Changing a nanobody against a Hymenobacter peptidyl-prolyl isomerase

The target is a peptidyl-prolyl cis-trans isomerase from Hymenobacter.

Target sequence: MTALAFAAVPLLASCKKDEVDYDAIDREQKAQMRAIFVADSLTITKYIADSSFKNVVRRPSGVYIVTKKAGTGAVAQPGQALTTYYKGYTIPDNKLFDASQVNATTGALTPYYFTLNVTNVIYGWHEGFASMNKGQKAILLIPSALGYGSTGAGNAIPPNAPLRFDVELADIK

Starting nanobody, numbered sequentially: QVQLQESGGGLVQAGGSLRLSCAASGNTYGNGIMGWYRQAPGKEREFVAAIGMSGTTDYADSVKGRFTISRDNAKNTVYLQMNSLKPEDTAVYYCASFSSRYWGQGTQVTVSS

Predicted starting complex, target first:
Amino acid sequence: MTALAFAAVPLLASCKKDEVDYDAIDREQKAQMRAIFVADSLTITKYIADSSFKNVVRRPSGVYIVTKKAGTGAVAQPGQALTTYYKGYTIPDNKLFDASQVNATTGALTPYYFTLNVTNVIYGWHEGFASMNKGQKAILLIPSALGYGSTGAGNAIPPNAPLRFDVELADIK
Amino acid sequence: QVQLQESGGGLVQAGGSLRLSCAASGNTYGNGIMGWYRQAPGKEREFVAAIGMSGTTDYADSVKGRFTISRDNAKNTVYLQMNSLKPEDTAVYYCASFSSRYWGQGTQVTVSS
């Protein structure tokens, strides 16, 4: 069972005092999720306009991709091992929460490796990288539902925060 | 599916130390942001510490300077080193995977005065 849950929805009054109306609770939770998704999309599209980004593609999932450098060859496929570099921010405030680190000994960035549709990373990464090919640099703009959702992650990622990732897909194996 | 298994809890005197571990399984490559929450009896669950995919750390003010979160990528394990423990640190400590939205079952930490 998924352990982290969305914020609790208040119990709705029903015609029977001793029964909880689970259908009404479900409808309210779905309405909240839709409202958050719409709000996130508005935040992202305003952010795109304010940043004057060009070459923006919207995936059906609601992830937006802004290509900064074109790649070559076939796009990444499920099950392939990806070599990546990234910086992650909340938006619109552009607060950095995580990034590829420089190796203190070599001076080079340490890559992050993951397997498409297998490794446990946020869903927006799977959506975003599935549209990328080797050598591509892009900005991924991710609605909160495809990121860390209503729970967020510690102090750095508040609930319902849309995310920006500046990414490079350095290799596909 | 990701599975989380906490260990290292127990009874300790005030001023003492404990090291909690959380083994993440169910995939063969790294995990997203991982962390710890705790819940004391009659209190709301509160954030303790988090560590990002690349090792960036984040701490609640109440534990900063006393607790250290770390991860061992070879073992897919997250640790919480808890030093200078106080009775108010008494709680059930839960490991969390923020990207997959899973919680562990928790491990009890009891700090006696």
């Amino acid at each position: 069972m998924t352990a982290l849950a969305f914020a609790a929805v208040p119990l709705l009054a029903s015609c029977k005092k001793d029964e909880v109306d689970y259908d009404a609770i479900d409808r309210e939770q779905k309405a909240q999720m839709r409202a958050i998704f719409v709000a996130d999309s508005l935040t992202i599209t305003k952010y795109i306009a304010d940043s004057s980004f060009k070459n923006v593609v919207r995936r059906p999932s609601g992830v937006y991709i802004v290509t900064k450098k074109a790649g070559t060859g076939a796009v990444a496929q499920p099950g392939q091992a990806l070599t990546t570099y990234y910086k992650g921010y909340t938006i619109p405030d552009n607060k950095l929460f995580d990034a590829s680190q420089v190796n203190a000994t070599t001076g080079a960035l340490t890559p992050y490796y993951f397997t498409l549709n297998v490794t446990n990373v946020i869903y927006g990464w799977h959506e975003g990288f599935a549209s990328m090919n080797k050598g591509q640099k892009a900005i991924l703009l991710i609605p909160s539902a495809l990121g860390y959702g209503s729970t967020g992650a510690g102090n750095a990622i508040p609930p319902n925060a849309p995310l920006r990732f500046d990414v490079e897909l350095a290799d596909i194996k | 599916q990701v599975q989380l298994q906490e260990s290292g809890g127990g009874l300790v005197q005030a001023g003492g130390s404990l090291r909690l571990s959380c083994a993440a399984s169910g995939n063969t490559y790294g995990n997203g942001i991982m962390g710890w929450y705790r819940q004391a009896p009659g209190k709301e669950r509160e954030f303790v510490a988090a560590i990002g995919m690349s090792g960036t750390t984040d701490y609640a003010d109440s534990v900063k300077g006393r607790f250290t979160i770390s991860r061992d990528n070879a073992k897919n394990t997250v640790y919480l080193q808890m030093n200078s423990l106080k009775p108010e640190d008494t709680a059930v400590y839960y490991c969390a995977s923020f990207s997959s939205r899973y919680w562990g079952q928790g491990t009890q930490v009891t700090v006696s005065s």

All structures and shifts in binding are predictions from a computational model, not measurements.

The first step is Ile33Trp + Arg101Leu, which is predicted to hurt binding. In CDR1, tryptophan keeps isoleucine's contacts with target Phe97, Tyr148 and Ala153 and extends to Asp98, Ala156 and Ile157. In CDR3, leucine rests on target Thr151 but cannot make arginine's hydrogen bonds to the backbone of Ala145 and Gly147. Binder Ser54 also loses its backbone bond to target Asp98. The lost bonds may outweigh the added packing, though either change could be responsible. The starting sequence remains the working design.

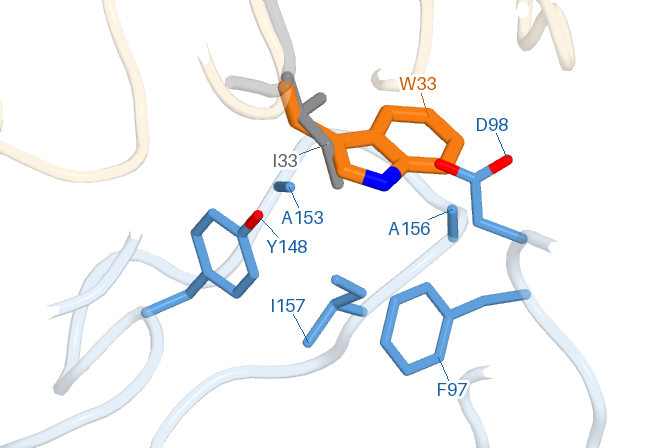
Ile33Trp near Phe97, Asp98 and Tyr148, with the old side chain gray, the new one orange and target residues blue. Dashes in these pictures mark polar contacts in a single prediction; the text counts only contacts that most of the models share.

With Gly30Val + Ser97Arg, the predicted interaction suffers badly. Gly30 in CDR1 only grazes target Tyr112, Thr119 and Asn120, while Ser97 in CDR3 hydrogen-bonds to Asn120. Both replacements add bulk, so crowding is possible, but the variant has no reliable pose to inspect. The pair is dropped.

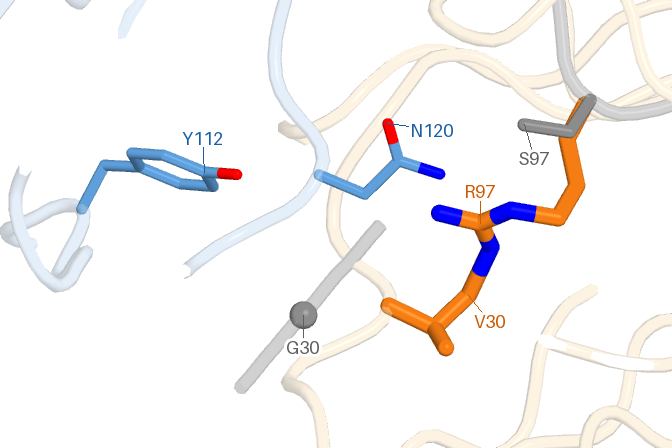
Gly30Val + Ser97Arg, with target Tyr112 and Asn120.

After Asp58Ser + Tyr102Asp, the binder is expected to bind more loosely. Asp58 in CDR2 packs against target Asn155 and hydrogen-bonds to it and to the backbone of Asn155 and Ala156. The shorter serine retains only the bonding to Asn155 itself. Binder position 102 makes no lasting contact either way, so the weakened hold on this target loop is the likelier cause. Neither change stays.

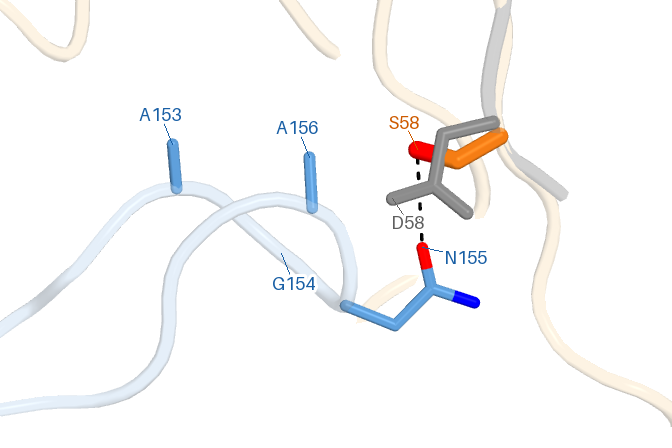
Asp58Ser beside target Asn155 and Ala156.

With Arg101Tyr in place, predicted binding is much weaker than for the working design, and the change is discarded. No dependable pose emerges. Arginine's bonds to target Ala145 and Gly147 lie in a short helix, where exposed backbone carbonyls would welcome a flexible, positive side chain. A rigid, neutral ring probably cannot fill that role, and neither could the earlier leucine.

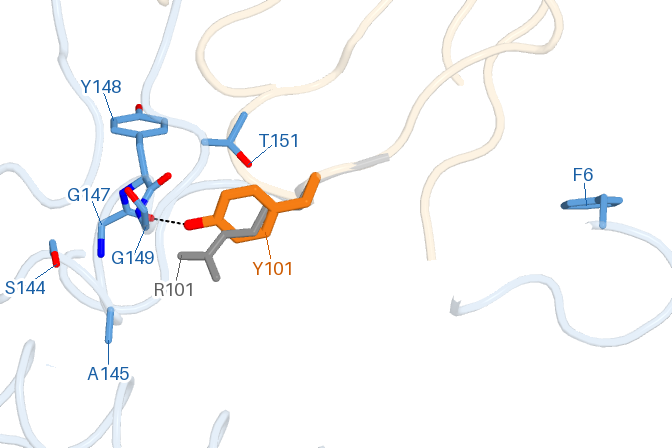
Arg101Tyr near target Ala145, Gly147 and Tyr148.

For Thr56Arg + Phe98Leu, predicted binding improves, and the pair enters the working design. In CDR2, arginine gives up threonine's packing on target Phe97 and Asp98 and its hydrogen bond to Asp98, merely brushing that strand. In CDR3, leucine packs on target Tyr148 and Ala153 as phenylalanine does. Elsewhere, binder Tyr37, Ser54 and Arg101 gain hydrogen bonds to the target's Gly154 backbone, Asp98 and Ser144 backbone, respectively. Binder Ile33 loses target Phe97, and Ser54 loses a bond to target Tyr86. The benefit may come from the interface resettling, and neither change can be credited alone.

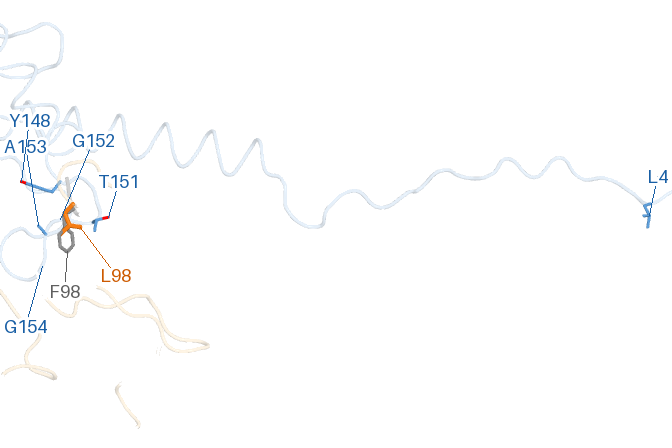
Phe98Leu beside target Tyr148 and Ala153.

The next change, Ser99Phe, is predicted to hurt binding severely. Ser99 in CDR3 lies against target Val121. A phenyl ring might seem a good partner for valine, but the variant yields no trustworthy pose, suggesting too little room. Serine stays.

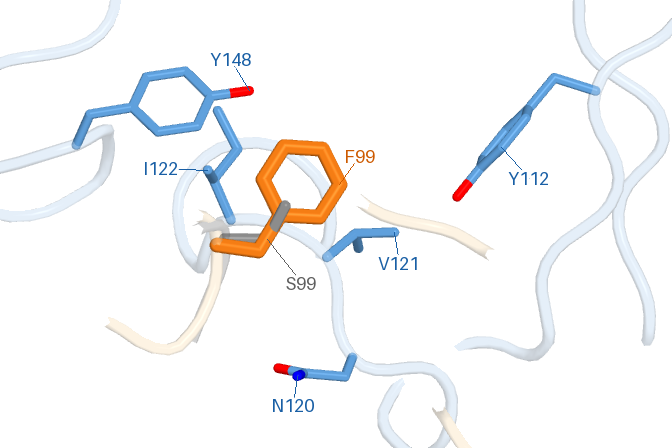
Ser99Phe near target Val121 and Ile122.

With Ser54Asn, the modelled interaction suffers greatly. Ser54 in CDR2 makes backbone hydrogen bonds with target Tyr86 and Asp98, also bonds to Asp98 through its side chain, and packs on Gln101. Asparagine still bonds to Asp98 and touches Gln101, but trades those backbone links for bonds to Ala99 and Gln101. The longer side chain may shift the loop out of its close fit, although the contacts hardly explain so large a loss. The change is dropped.

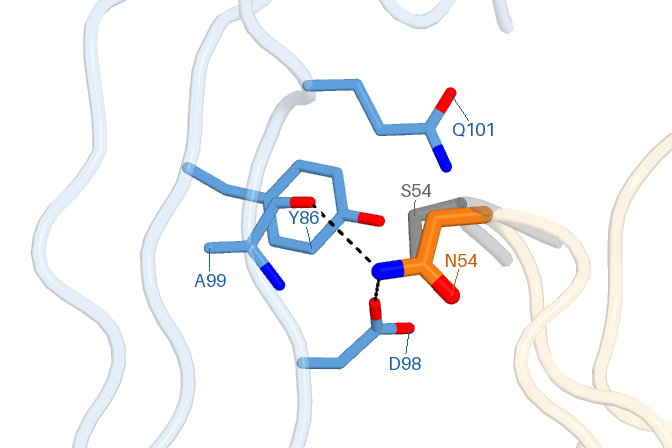
Ser54Asn among target Tyr86, Asp98, Ala99 and Gln101.

After Ser99Leu, the binder is expected to bind far more loosely, again without a reliable pose. Leucine is smaller and more flexible than phenylalanine, yet it too fails to replace serine against target Val121. Limited space would explain both results, and serine is kept.

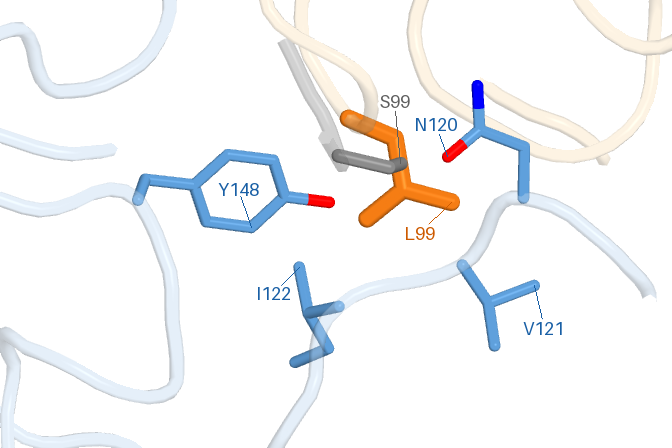
Ser99Leu near target Val121 and Ile122.

With Arg56Val in place, predicted binding is about the same as for the working design. Valine packs on target Asp98, whereas arginine skims the stretch from Leu96 to Gln101. Such different side chains faring alike suggests that arginine's charge matters little here. A tie leaves the working design unchanged, so Arg56 remains.

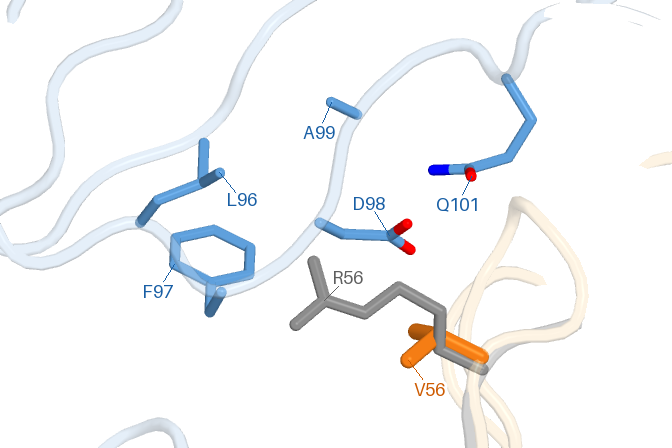
Arg56Val beside target Phe97 and Asp98.

For Thr28Ile + Asn31Arg, both in CDR1, predicted binding is essentially unaffected. Threonine barely reaches the target, while Ile28 makes a backbone hydrogen bond with target Asn120. Arg31 replaces asparagine's packing on target Tyr112 with backbone bonds to Tyr112 and Asn120 and packing on Thr119. Binder Ser99 gains contacts with target Asn120 and Ile122, while binder Val2 loses Asn120. The extra contacts bring no net advantage, and the pair is set aside.

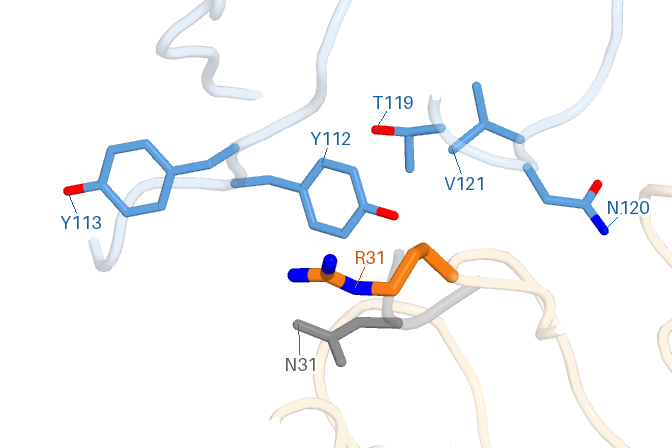
Asn31Arg near target Tyr112, Thr119 and Asn120.

The change Gly52Phe is predicted to help binding, and it joins the working design. Glycine at this CDR2 position has no side chain and scarcely touches target Asp98. Phenylalanine packs against Phe97 and Asp98 on the target's strand and Ala156 on its loop. The ring probably fills a vacant space and buries nonpolar surface, with no existing side-chain interaction to give up.

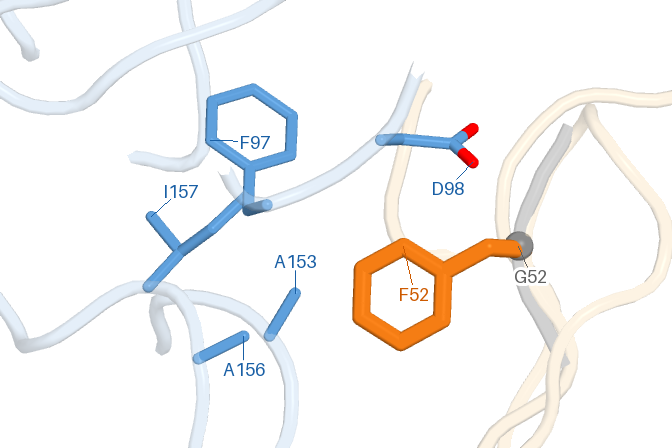
Gly52Phe among target Phe97, Asp98 and Ala156.

With Gly32Ile, the modelled interaction is little changed. Glycine in CDR1 only brushes target Tyr112 and Asn120, whereas isoleucine packs on Asn120 and Val121. Binder Leu98 gains contact with target Tyr148, and Ser99 with target Asn120 and Ile122. The contacts do not explain why this added packing brings no benefit. Glycine stays.

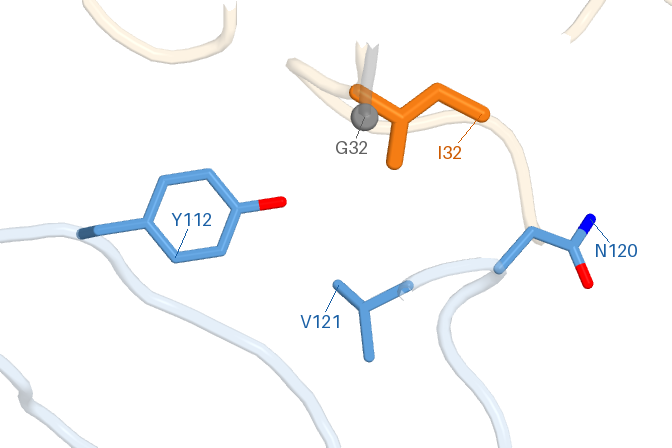
Gly32Ile beside target Asn120 and Val121.

After Arg101Lys, the binder is expected to bind as before. Lysine keeps the hydrogen bond to the backbone of target Ala145 and the packing on Tyr148, losing the bond to Gly147. Set beside the leucine and tyrosine variants, this suggests that a long, positive hydrogen-bond donor matters more than arginine's exact bonding pattern. Arg101 is retained.

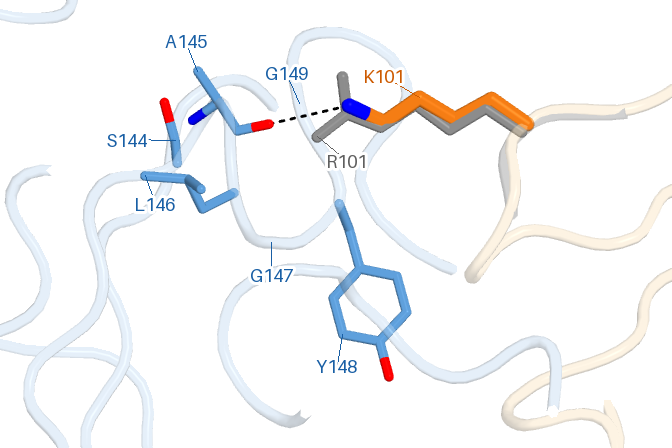
Arg101Lys near target Ala145, Gly147 and Tyr148.

With Met53Leu + Leu98Tyr in place, predicted binding is weaker than for the working design. In CDR2, leucine reproduces methionine's packing on target Tyr86, Tyr112 and Trp125 and its backbone bond to Asp98. Tyrosine extends binder position 98 from target Ala153 to Tyr148 and Thr151. Binder Ser97 gains a bond to target Asn120, but binder Val2, Tyr37 and Asp58 lose contacts with target Asn120, Gly154 and Asn155, respectively. Either the larger ring or the branched leucine could be nudging the binder out of position. Both are dropped.

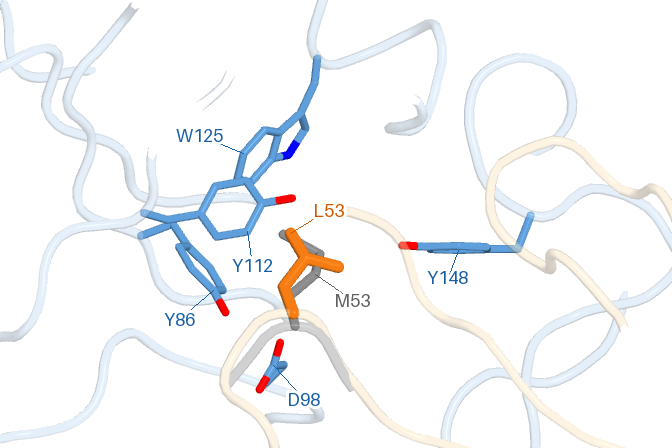
Met53Leu among target Tyr86, Tyr112 and Trp125.

For Gly30Tyr, predicted binding is about level, and the change is not kept. Tyrosine packs on target Asn120 where glycine makes only glancing contacts, and binder Asn31 gains a hydrogen bond to the backbone of target Tyr113. Position 30 can evidently hold a large residue. That casts suspicion on Ser97Arg in the second step, although valine's branching near the backbone could pose its own problem.

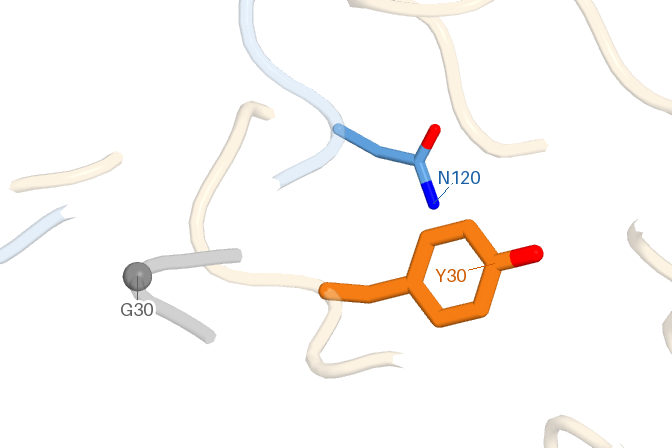
Gly30Tyr beside target Asn120, with the old binder laid onto the new pose.

The change Ser99Ala is predicted neither to help nor to hurt binding. Alanine keeps the contact with target Val121 and adds Ile122, while binder Leu98 picks up target Tyr148. Serine's hydroxyl thus seems dispensable, and the trouble with phenylalanine and leucine looks like a matter of size. Serine remains.

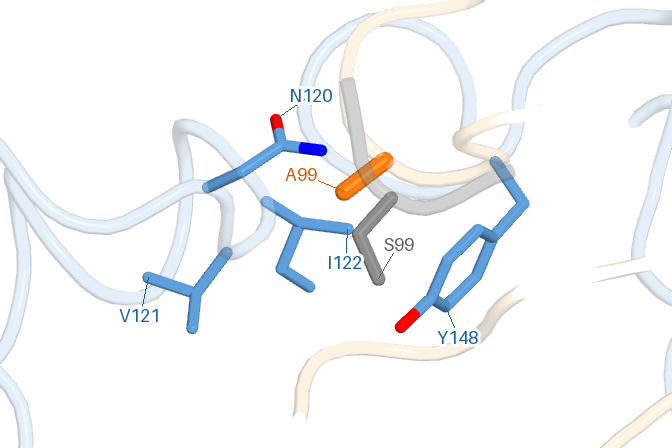
Ser99Ala beside target Val121 and Ile122.

With Tyr29Ser + Tyr59His, the modelled interaction is about the same. In CDR1, serine hydrogen-bonds to target Thr119 in place of tyrosine's backbone bond. In CDR2, histidine loses the backbone bond to target Asn155 and hardly touches it. Binder Asn31 gains a bond to target Asn120, and Ser99 packs on target Ile122. Neither ring appears essential, though gains and losses may be cancelling. The pair is not adopted.

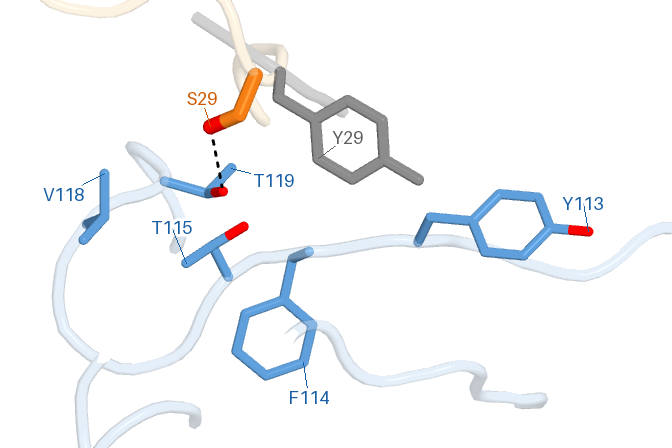
Tyr29Ser near target Val118 and Thr119.

After Asn31Leu + Ile33Ala, the binder is expected to bind much as before. Leu31 preserves the backbone bond to target Tyr112, which needs no particular side chain. Ala33 still touches target Tyr148 but loses Ala153. Binder Phe52 now reaches Ala153, perhaps compensating, while binder Asp58 and Leu98 add contacts with target Ala156 and Tyr148, respectively. The working design stays as it is.

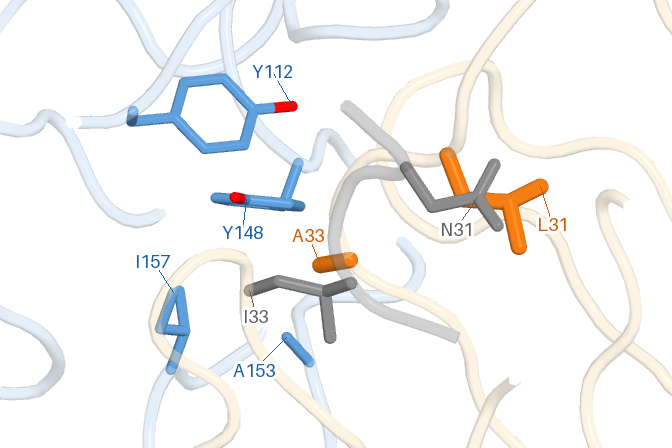
Asn31Leu + Ile33Ala, with target Tyr112, Tyr148 and Ala153.

The best design overall carries Gly52Phe + Thr56Arg + Phe98Leu. It has a confidently modelled interface and is predicted to bind far better than the starting nanobody.

Final sequence: QVQLQESGGGLVQAGGSLRLSCAASGNTYGNGIMGWYRQAPGKEREFVAAIFMSGRTDYADSVKGRFTISRDNAKNTVYLQMNSLKPEDTAVYYCASLSSRYWGQGTQVTVSS

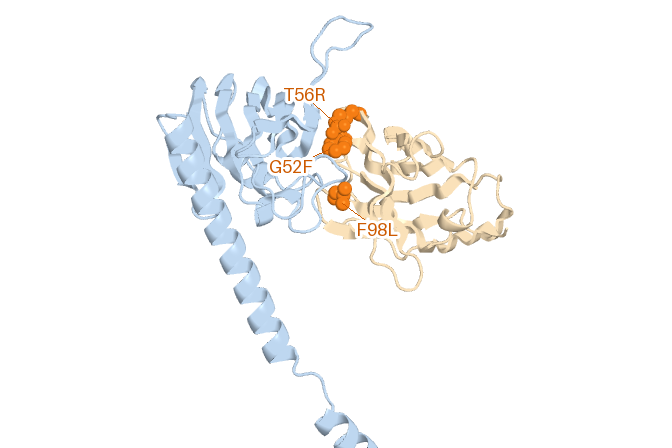
The final complex, with the target pale blue, the binder pale orange and side chains that differ from the start as orange spheres.

The predictions favor a binder with a closely fitted CDR2. Phenylalanine at 52, against target Phe97, Asp98 and Ala156, is the one gain traced to a single change. Met53 supplies nonpolar packing on target Tyr86, Tyr112 and Trp125, small Ser54 bonds to Asp98, and Asp58 holds Asn155, although the evidence for 53 and 58 comes from paired changes. Position 56 accepts arginine or valine.

In CDR3, the predictions favor serine or alanine at 99 against target Val121, and arginine or lysine at 101 against the backbone around target Ala145. Leucine at 98, beside target Ala153, is supported only as part of a pair. CDR1 tolerates many changes without predicted gain, so more contacts around target Asn120 are not enough in themselves. The clearest things to avoid are bulk at binder position 99, tyrosine at 101, asparagine at 54 and the combination Gly30Val + Ser97Arg.